# Nanobody substitutions against glutamate racemase

Target, glutamate racemase: MDNRPIGLLDSGVGGLTVARELLRQLPNEEIVYIGDTRRAPYGPRSREQIIAFTWDMVNFLLSKNVKMIVMACNTATAMALEIVKEELDIPVIGVILPGASSAIQKTKTNKIGVIATQASIRSDEYHKTIARKSSAIEVLSLACPKFVSIVESNEMESEIAKRVVSESLAPLVGKIDTLILGCTHYPLLRPLIQETMGKEVRLIDSGAEAVRDISVLLNYFEINAHERKEFQHCFYTTAGVNSFREIAEKWLNIGHLHIEHAEIENFNKEK

Starting nanobody, numbered sequentially along the chain: QVQLQESGGGLVQPGGSLRLSCAASGTLENMFYAGWYRQAPGKERELVASITRKGTTNYAESVEGRFTISRDNVKNTLYLQMNSLKPEDTAMYYCRDIRRNSWGQGTQVTVSS

A model of the two together, with the target as the first chain:
Amino acid sequence: MDNRPIGLLDSGVGGLTVARELLRQLPNEEIVYIGDTRRAPYGPRSREQIIAFTWDMVNFLLSKNVKMIVMACNTATAMALEIVKEELDIPVIGVILPGASSAIQKTKTNKIGVIATQASIRSDEYHKTIARKSSAIEVLSLACPKFVSIVESNEMESEIAKRVVSESLAPLVGKIDTLILGCTHYPLLRPLIQETMGKEVRLIDSGAEAVRDISVLLNYFEINAHERKEFQHCFYTTAGVNSFREIAEKWLNIGHLHIEHAEIENFNKEK
Amino acid sequence: QVQLQESGGGLVQPGGSLRLSCAASGTLENMFYAGWYRQAPGKERELVASITRKGTTNYAESVEGRFTISRDNVKNTLYLQMNSLKPEDTAMYYCRDIRRNSWGQGTQVTVSS
């Protein structure tokens, strides 16, 4: 039993969808969340920048005495997970392997689609992970750079969003039976994605699958939190607290979240 | 408190070599995940090379094959061997212990054409 918090990191606000799943599935676990909103988005950044930025967030979480680190960011997982895992003595989990494993288990035609950011697609980590586990599966990867901005502008129900989603996903329609939502923002577009892909295409939320793996790891290492009445989740952002609060309280459907500004760059700050 | 001190910078001709060193002091523990960064005038600071405690390395594309990062855990020292230097490598070079979030003050490398 271990009441230390689980640390979540993300490039911005998208990791809140993973936080939401953790709060729902594991209500006894305390979380500490860091979103590097000042330097978002990570999608167009170089591998070297993403690794360096991810380490700033990891150092911050370690300063909070977390028992586990969750990379609630597909891009950070793709670029930095193995380096961070190798360095740390606590469990580190990302969102790619859980999503890929679920898709492999659930596909019936061996035709899996992956939608993600440009950086995540360039890394090829979803394809590599799937190929390592099964050579029979055909993977179709597609970068969807407009989806993050639709979600963050809160335009998910607009007619423009419906058209952008439909046009972006057209190359995959009729070609797959399983689609990995390879960015933590994308579950918020699930109704539009499902409508475009059709009822028969199974959508895989890589964040929700990661929380299932978190539960298994907590049990395996015997570090589950005790049931208790009082603990507080702490959310940190590197940009403005007010804008982060607006998004976080809406997406989590929780009022009065404990949110603080964090300074995680110790030498040279991004412009 | 960890203190980092770089040395080995200087002026070198194109095609030459330099070896940078970064000594860590103020603790008995070895550096953790560590690396070298550089900043040219008017440009953003960039990660050049990094190395884990177990010796796994990573390099920027612009230096891969020319630069080699290494560490000596007995001396608690980080090294950057820079070969086949180009004028584009001219920058202030900084050592960082990323886990401790500690930076050195930098050492200048100038490659004059």
């Amino acid at each position: 039993m271990d009441n230390r918090p689980i640390g979540l990191l993300d490039s911005g606000v998208g990791g809140l969808t993973v936080a939401r799943e953790l709060l729902r599935q594991l209500p006894n676990e305390e979380i500490v969340y860091i979103g590097d909103t000042r330097r978002a988005p990570y999608g167009p950044r170089s591998r070297e920048q993403i690794i360096a930025f991810t380490w700033d967030m990891v150092n911050f979480l370690l300063s909070k005495n977390v028992k586990m680190i969750v990379m609630a960011c597909n891009t950070a997982t793709a670029m930095a997970l193995e380096i961070v895992k190798e360095e740390l003595d606590i469990p580190v989990i990302g969102v790619i392997l859980p999503g890929a494993s679920s898709a492999i288990q659930k596909t019936k035609t061996n035709k899996i689609g992956v939608i993600a950011t440009q950086a995540s697609i360039r890394s090829d980590e979803y394809h590599k992970t799937i190929a390592r586990k099964s050579s029979a599966i055909e993977v179709l990867s597609l970068a969807c750079p407009k989806f993050v901005s639709i979600v963050e502008s809160n335009e998910m129900e607009s007619e423009i969003a419906k058209r952008v989603v439909s046009e972006s996903l057209a190359p995959l329609v009729g070609k797959i039976d399983t689609l990995i939502l390879g960015c933590t923002h994308y579950p918020l577009l699930r109704p539009l994605i499902q409508e475009t892909m059709g009822k028969e295409v199974r959508l895989i939320d890589s964040g929700a699958e990661a929380v299932r793996d978190i539960s298994v790891l907590l049990n395996y290492f015997e570090i589950n939190a005790h049931e208790r009445k009082e603990f507080q989740h702490c959310f940190y952002t590197t940009a403005g607290v007010n804008s982060f609060r607006e998004i976080a309280e809406k997406w989590l459907n929780i009022g009065h979240l404990h949110i603080e500004h964090a300074e995680i760059e110790n030498f040279n700050k991004e412009k | 408190q960890v203190q980092l001190q770089e040395s080995g910078g200087g002026l070198v001709q194109p095609g030459g070599s330099l070896r940078l060193s970064c000594a860590a002091s103020g603790t008995l523990e070895n550096m953790f995940y560590a690396g070298w960064y550089r900043q040219a005038p008017g440009k953003e600071r960039e990660l050049v090379a990094s190395i884990t405690r177990k010796g796994t390395t990573n390099y920027a594309e612009s230096v891969e094959g020319r630069f080699t990062i290494s560490r000596d855990n007995v001396k608690n020292t980080l090294y950057l061997q820079m070969n086949s230097l180009k004028p584009e490598d001219t920058a202030m070079y900084y050592c960082r212990d990323i886990r401790r979030n500690s930076w050195g003050q930098g050492t200048q490398v100038t490659v004059s054409s």

Every structure and binding outcome here was computed, and nothing was measured.

## Round 1: I98→F

In CDR3, I98→F was predicted to improve binding greatly and became the reference. Like isoleucine, F98 rested against the target's W55 and hydrogen-bonded through its backbone to N59. An aromatic ring probably covered the flat tryptophan better. The neighboring binder residue R99 also gained a salt bridge to the target's D89.

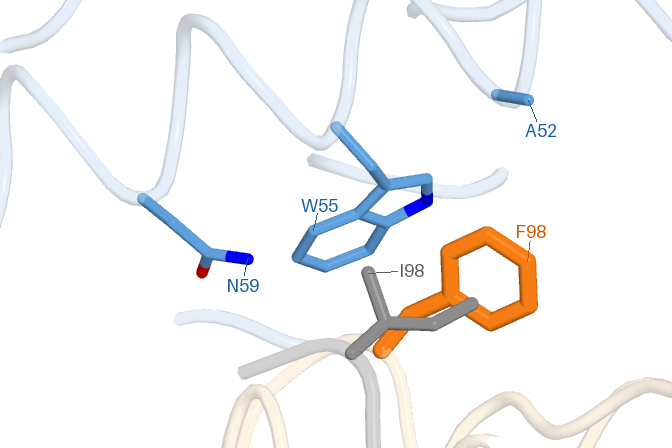
I98→F near the target's A52, W55 and N59, with the old side chain gray, the new one orange and target residues blue. Only one of the repeated predictions is pictured each time, with dashes for its possible hydrogen bonds; only those that persist from model to model count as bonds in the text.

## Round 2: F32→H

The CDR1 substitution F32→H was computed to be unfavorable and was dropped. Both rings only grazed the target's E87, so histidine added no interaction, while the binder's R99 lost its hydrogen bond to the E87 backbone.

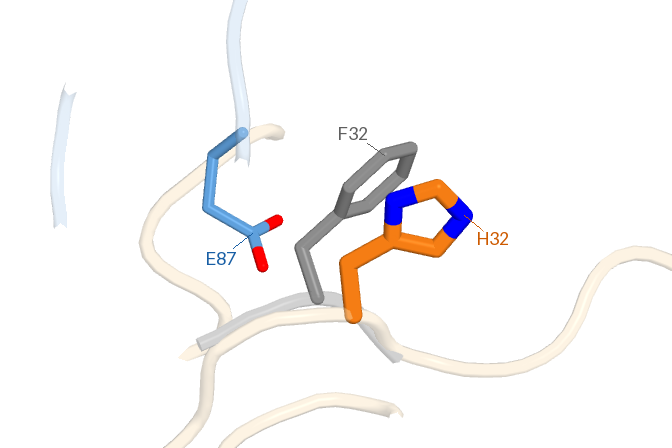
F32→H beside the target's E87.

## Round 3: Y33→F

Y33→F, also in CDR1, was predicted to stabilize the complex and joined the reference. Both residues lay against the target's helical I51, W55, I83 and E87, with a backbone hydrogen bond to E87. This largely nonpolar patch may prefer a ring without a hydroxyl. The gain came although the binder's N58 lost a hydrogen bond to the target's R47.

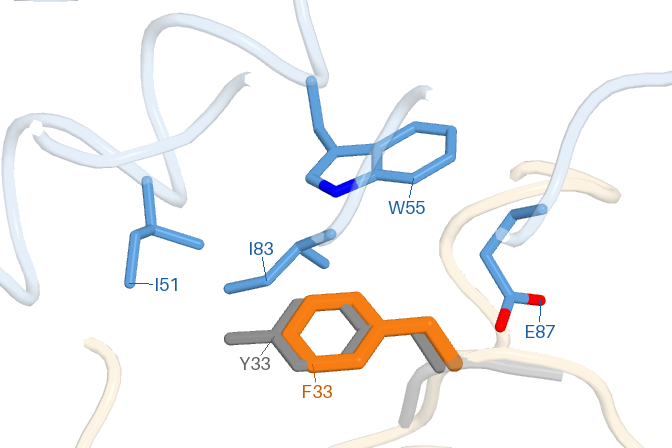
Y33→F among the target's I51, W55, I83 and E87.

## Round 4: F32→I, Y59→I, R99→A

Together, F32→I, Y59→I and R99→A were predicted to impair binding severely and were discarded. No reliable pose emerged. The binder's F32 and Y59 (CDR2) had only brushed the target, whereas R99 had engaged the target's W55, E87, L88 and D89. Losing arginine was a plausible cause, but the three effects could not be separated.

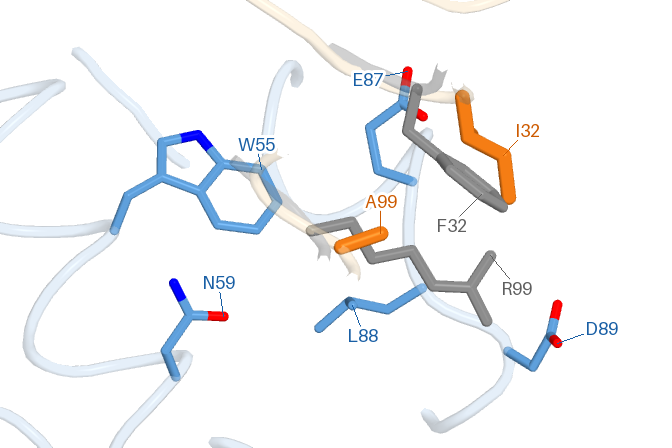
R99→A and F32→I with the target's W55, N59, E87, L88 and D89.

## Round 5: R99→K

R99→K left predicted binding about the same, so the reference kept arginine. Lysine preserved the packing against the target's W55 and L88 and the hydrogen bond to the E87 backbone. The salt bridge to D89 disappeared, while the binder's R53 gained packing against E87. That bridge therefore seemed dispensable when a long, positive side chain remained.

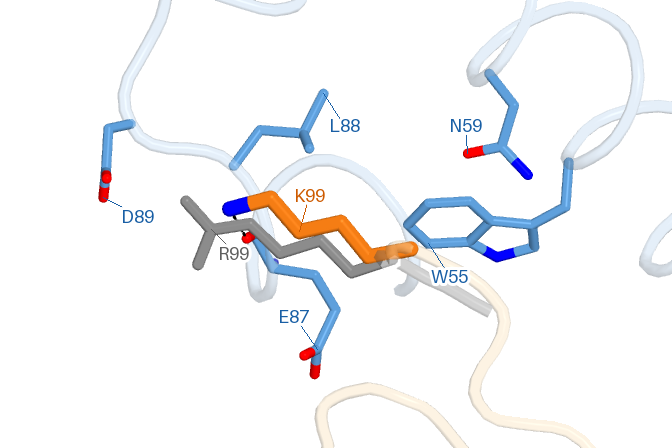
R99→K with the target's W55, N59, E87, L88 and D89.

## Round 6: K54→E

With K54→E in CDR2, the nanobody was predicted to bind more weakly, and lysine stayed. K54 had leaned on the target's E86 and formed a salt bridge with it. Glutamate put two negative charges close together, probably turning attraction into repulsion.

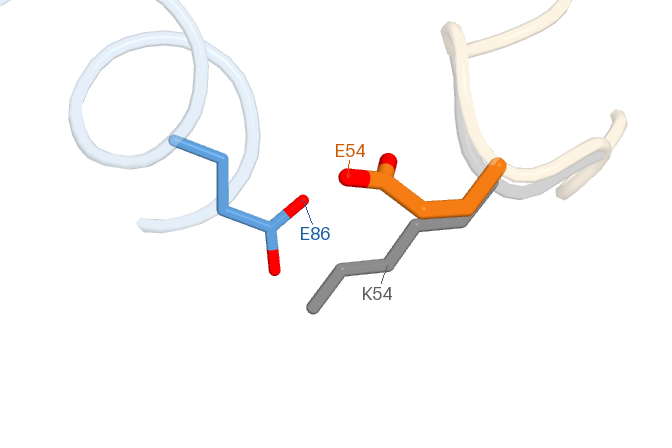
K54→E beside the target's E86.

## Round 7: M31→L

The CDR1 substitution M31→L was computed to be neutral and was not retained. Neither side chain made lasting contact with the target. The binder's N58 regained its hydrogen bond to the target's R47, without evident benefit.

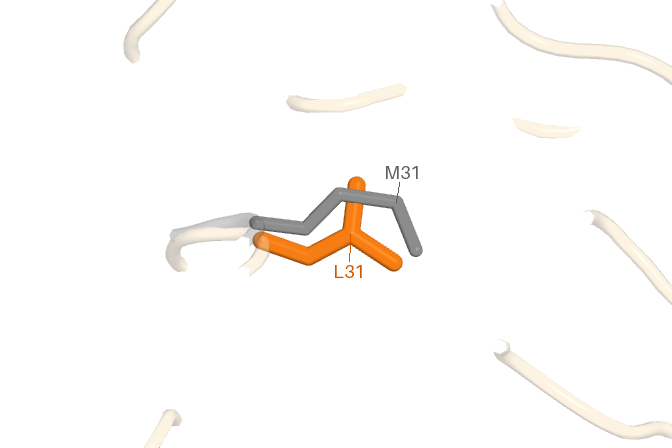
M31→L, with no target residue near enough to be drawn.

## Round 8: F33→L

F33→L was predicted to destabilize the complex strongly and was rejected. Leucine kept phenylalanine's contacts with the target's W55, I83 and E87 but no longer reached I51, suggesting that it underfilled the patch. New contacts from the binder's L47 to I51 and from its T52 to E86 did not compensate.

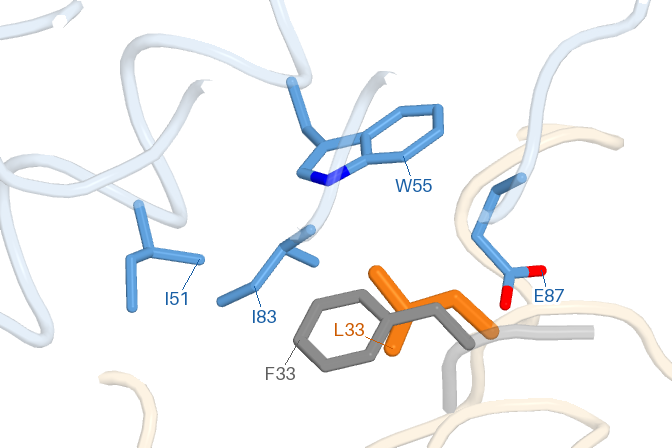
F33→L among the target's I51, W55, I83 and E87.

## Round 9: R53→L

Predicted binding was greatly impaired by R53→L in CDR2, so arginine remained. It had formed a salt bridge with the target's E87 and a hydrogen bond to the E86 backbone. Leucine could make neither and scarcely reached E87, apparently a poor match for this acidic stretch. The binder's R99 also lost its packing against the target's L88.

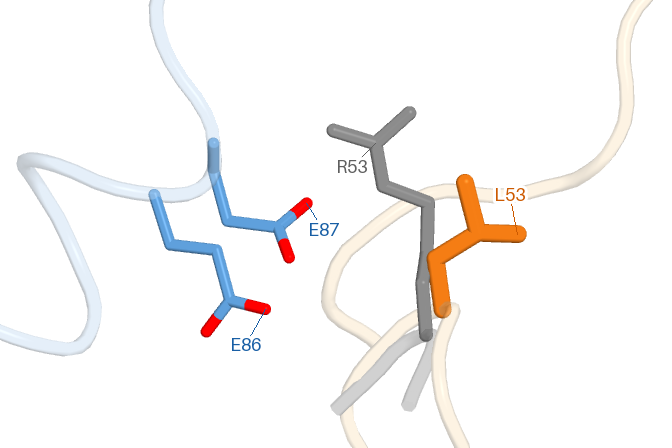
R53→L near the target's E86 and E87.

## Round 10: R99→Q

R99→Q was computed to be highly unfavorable and was set aside. Glutamine hydrogen-bonded to the target's E87 but lost arginine's contacts with W55, L88 and D89. The binder's F33 also lost its packing on I51 and its hydrogen bond to E87, and new backbone hydrogen bonds elsewhere did not make up the difference. Since lysine had been tolerated, positive charge or reach probably mattered here.

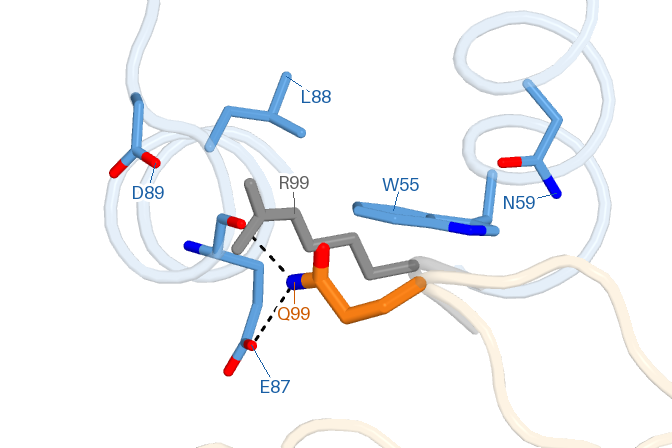
R99→Q with the target's W55, N59, E87, L88 and D89.

## Round 11: F32→H, N58→Y, R99→S

The combination of F32→H, N58→Y and R99→S was predicted to impair binding, leaving the reference unchanged. H32 packed against and hydrogen-bonded to the target's E87. In CDR2, Y58 traded asparagine's hydrogen bond to the target's E48 for packing on R47 and I83. Of arginine's partners, the short S99 kept only W55, a loss that may have outweighed the new contacts.

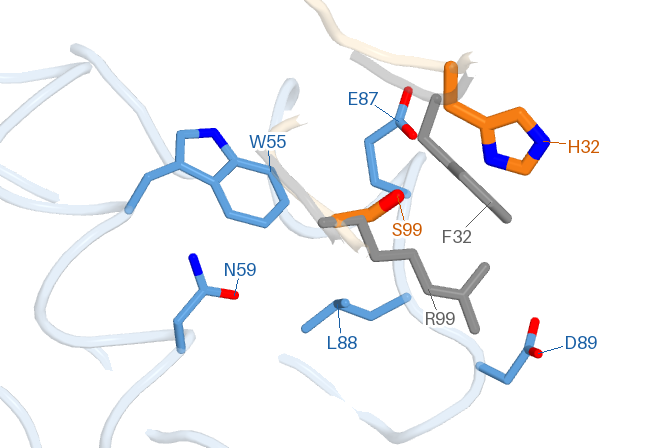
R99→S and F32→H with the target's W55, N59, E87, L88 and D89.

## Round 12: F32→I, F33→I, R96→T

A variant carrying F32→I, F33→I and R96→T was predicted to bind far more weakly and was abandoned. It had no dependable pose. It lacked both the ring at position 33 and the arginine in CDR3 that had formed a salt bridge with the target's D56. Either loss could have been costly, but neither was isolated.

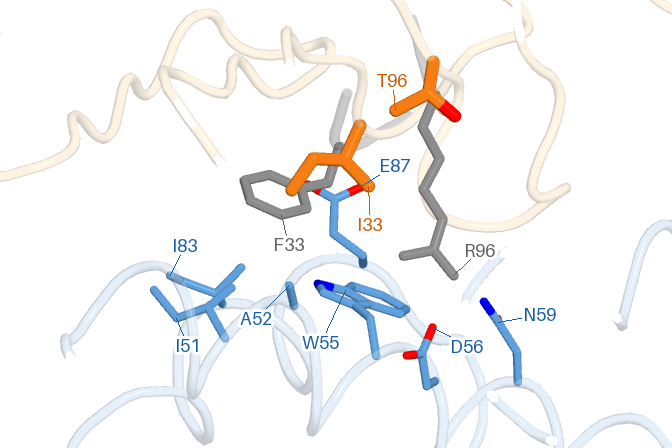
F33→I and R96→T with the target's I51, A52, W55, D56, N59, I83 and E87.

## Round 13: F32→I, T52→N, R96→T

F32→I, T52→N and R96→T were together predicted to destabilize the complex severely and were not kept. The pose was again uncertain, even with F33 intact. The binder's T52, in CDR2, had only skimmed the target's E86, making the salt bridge from R96 to the target's D56 the clearest loss. However, every variant with I32 had lacked a reliable pose, so it too was suspect.

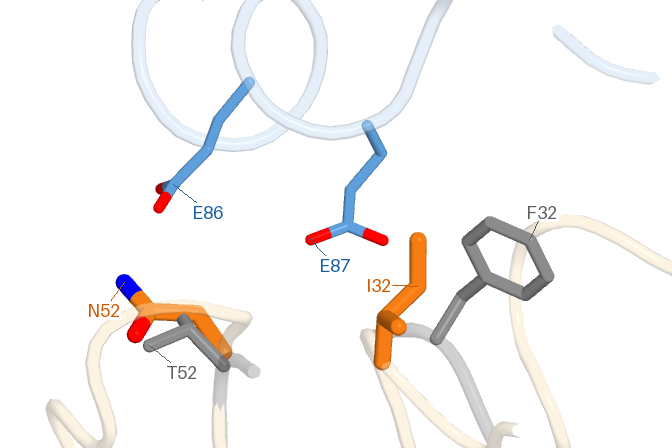
T52→N and F32→I near the target's E86 and E87, with the variant overlaid on the earlier design's pose.

## Round 14: F32→H, N58→Y, R99→K

With F32→H, N58→Y and R99→K, the nanobody was predicted to bind more tightly, and all three entered the reference. H32 settled against the target's E87, and Y58 again exchanged the hydrogen bond to E48 for packing on R47 and I83. K99 kept only the hydrogen bond to the E87 backbone, and the binder's R53 lost its salt bridge to E87.

This variant differed from round 11 only at position 99, so lysine was favored over serine, perhaps for its charge near an acidic surface. H32 alone had been unfavorable in an earlier background, and K99 alone neutral. That made Y58 a plausible source of the gain, though it was never tested singly.

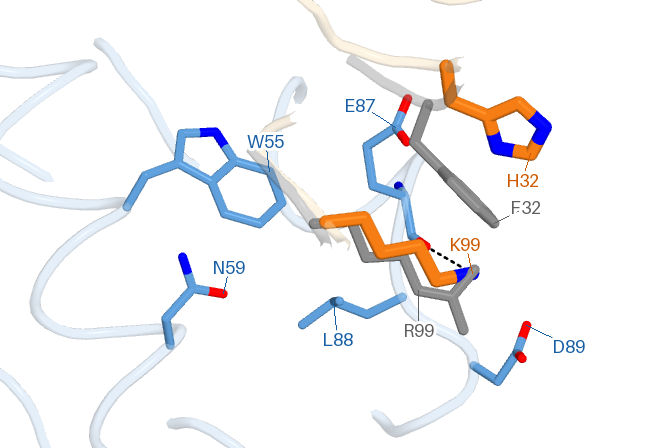
R99→K and F32→H with the target's W55, N59, E87, L88 and D89.

## Round 15: Y58→I, R96→S, F98→K

Combining Y58→I, R96→S and F98→K was computed to be strongly unfavorable, and the reference stood. I58 kept contact with the target's I83 but shifted from R47 to I51. S96 lost the salt bridge to the target's D56, which K98 took over while giving up the packing on W55. The binder's framework residues Y37 and L47 also left the target's A52. Restoring a charge pair apparently could not offset the combined losses.

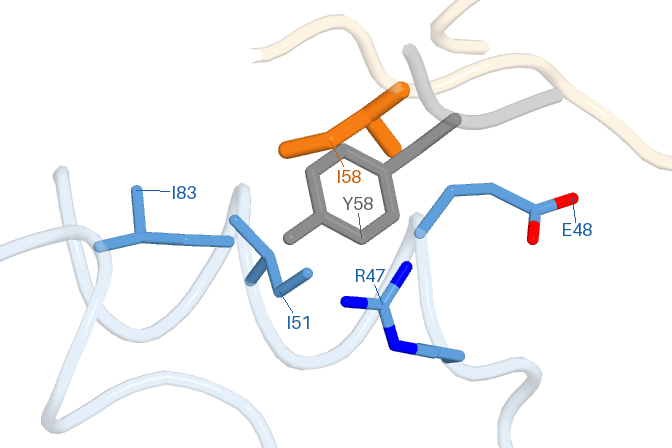
Y58→I near the target's R47, E48, I51 and I83.

## Round 16: T52→Y

T52→Y was predicted to impair binding sharply and was not adopted. Where threonine had just brushed the target's E86, tyrosine packed against I83, but the binder's F33 lost its backbone hydrogen bond to E87. The bulky ring may have crowded a patch that F33 already occupied.

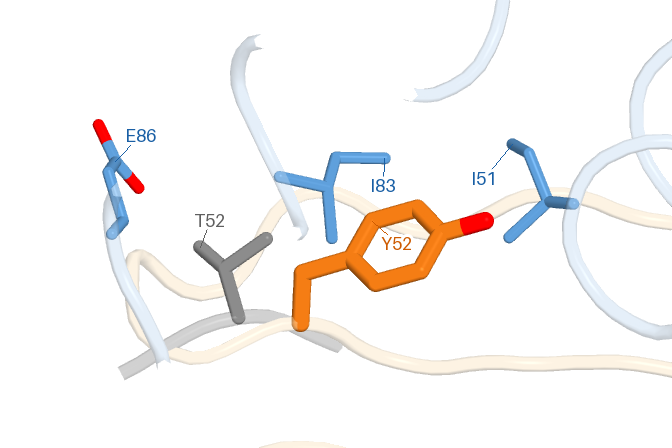
T52→Y near the target's I51, I83 and E86.

## Round 17: F33→W

For F33→W, the prediction was much weaker binding, so phenylalanine stayed. No trustworthy pose was obtained, leaving the contacts unable to explain the result. Tryptophan may have been too large for the space among the target's I51, W55, I83 and E87.

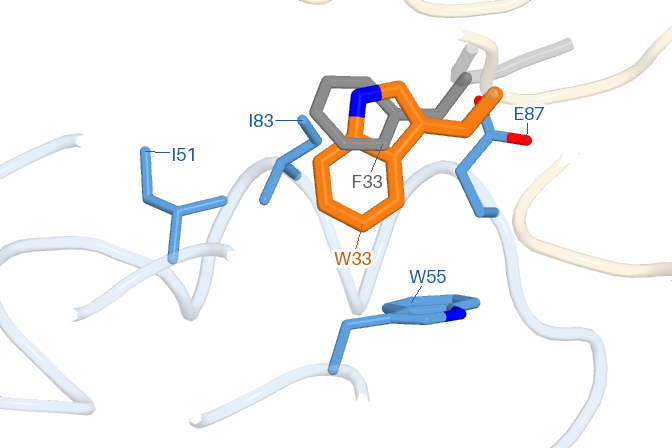
F33→W with the target's I51, W55, I83 and E87.

## The final design

The best design came from round 14 and carried F32→H, Y33→F, N58→Y, I98→F and R99→K. It had a confidently modelled interface and was predicted to bind far more tightly than the starting nanobody.

Final sequence: QVQLQESGGGLVQPGGSLRLSCAASGTLENMHFAGWYRQAPGKERELVASITRKGTTYYAESVEGRFTISRDNVKNTLYLQMNSLKPEDTAMYYCRDFKRNSWGQGTQVTVSS

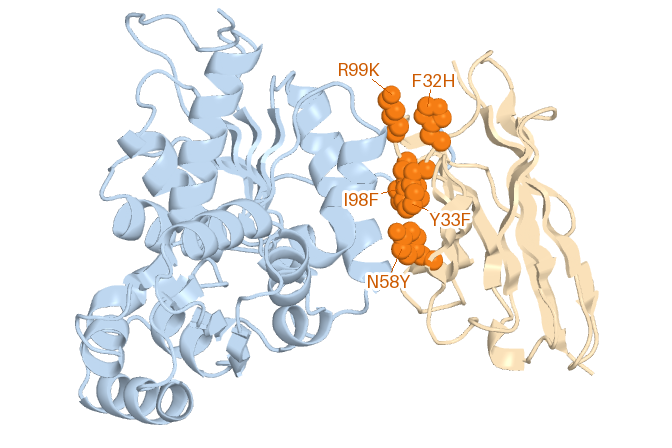
The final complex, with the target pale blue, the binder pale orange and side chains that differ from the start as orange spheres.

## What this target wants from a binder

The predictions favored aromatic packing on the target's helices. Phenylalanine suited binder position 33, against I51, W55, I83 and E87, and position 98, against W55. Tyrosine at 58, against R47 and I83, was supported only in combination, as was histidine at 32. The binder's framework completed the interface, with Y37 and L47 on the target's A52, and R45, Y94 and W103 on the loop residue F267.

Facing the target's acidic E86, E87 and D89, the predictions favored positive side chains on the binder: arginine at 53, lysine at 54, and lysine or arginine at 99. The binder's R96, paired with the target's D56, also looked worth keeping, although it was only replaced alongside other residues.

The predictions disfavored leucine or tryptophan at binder position 33, bulky tyrosine at 52, leucine at 53, a negative charge at 54, and shorter, uncharged residues at 99. Isoleucine at 32 remained suspect. New contacts did not reliably improve predicted binding when they came at the expense of aromatic packing or complementary charge.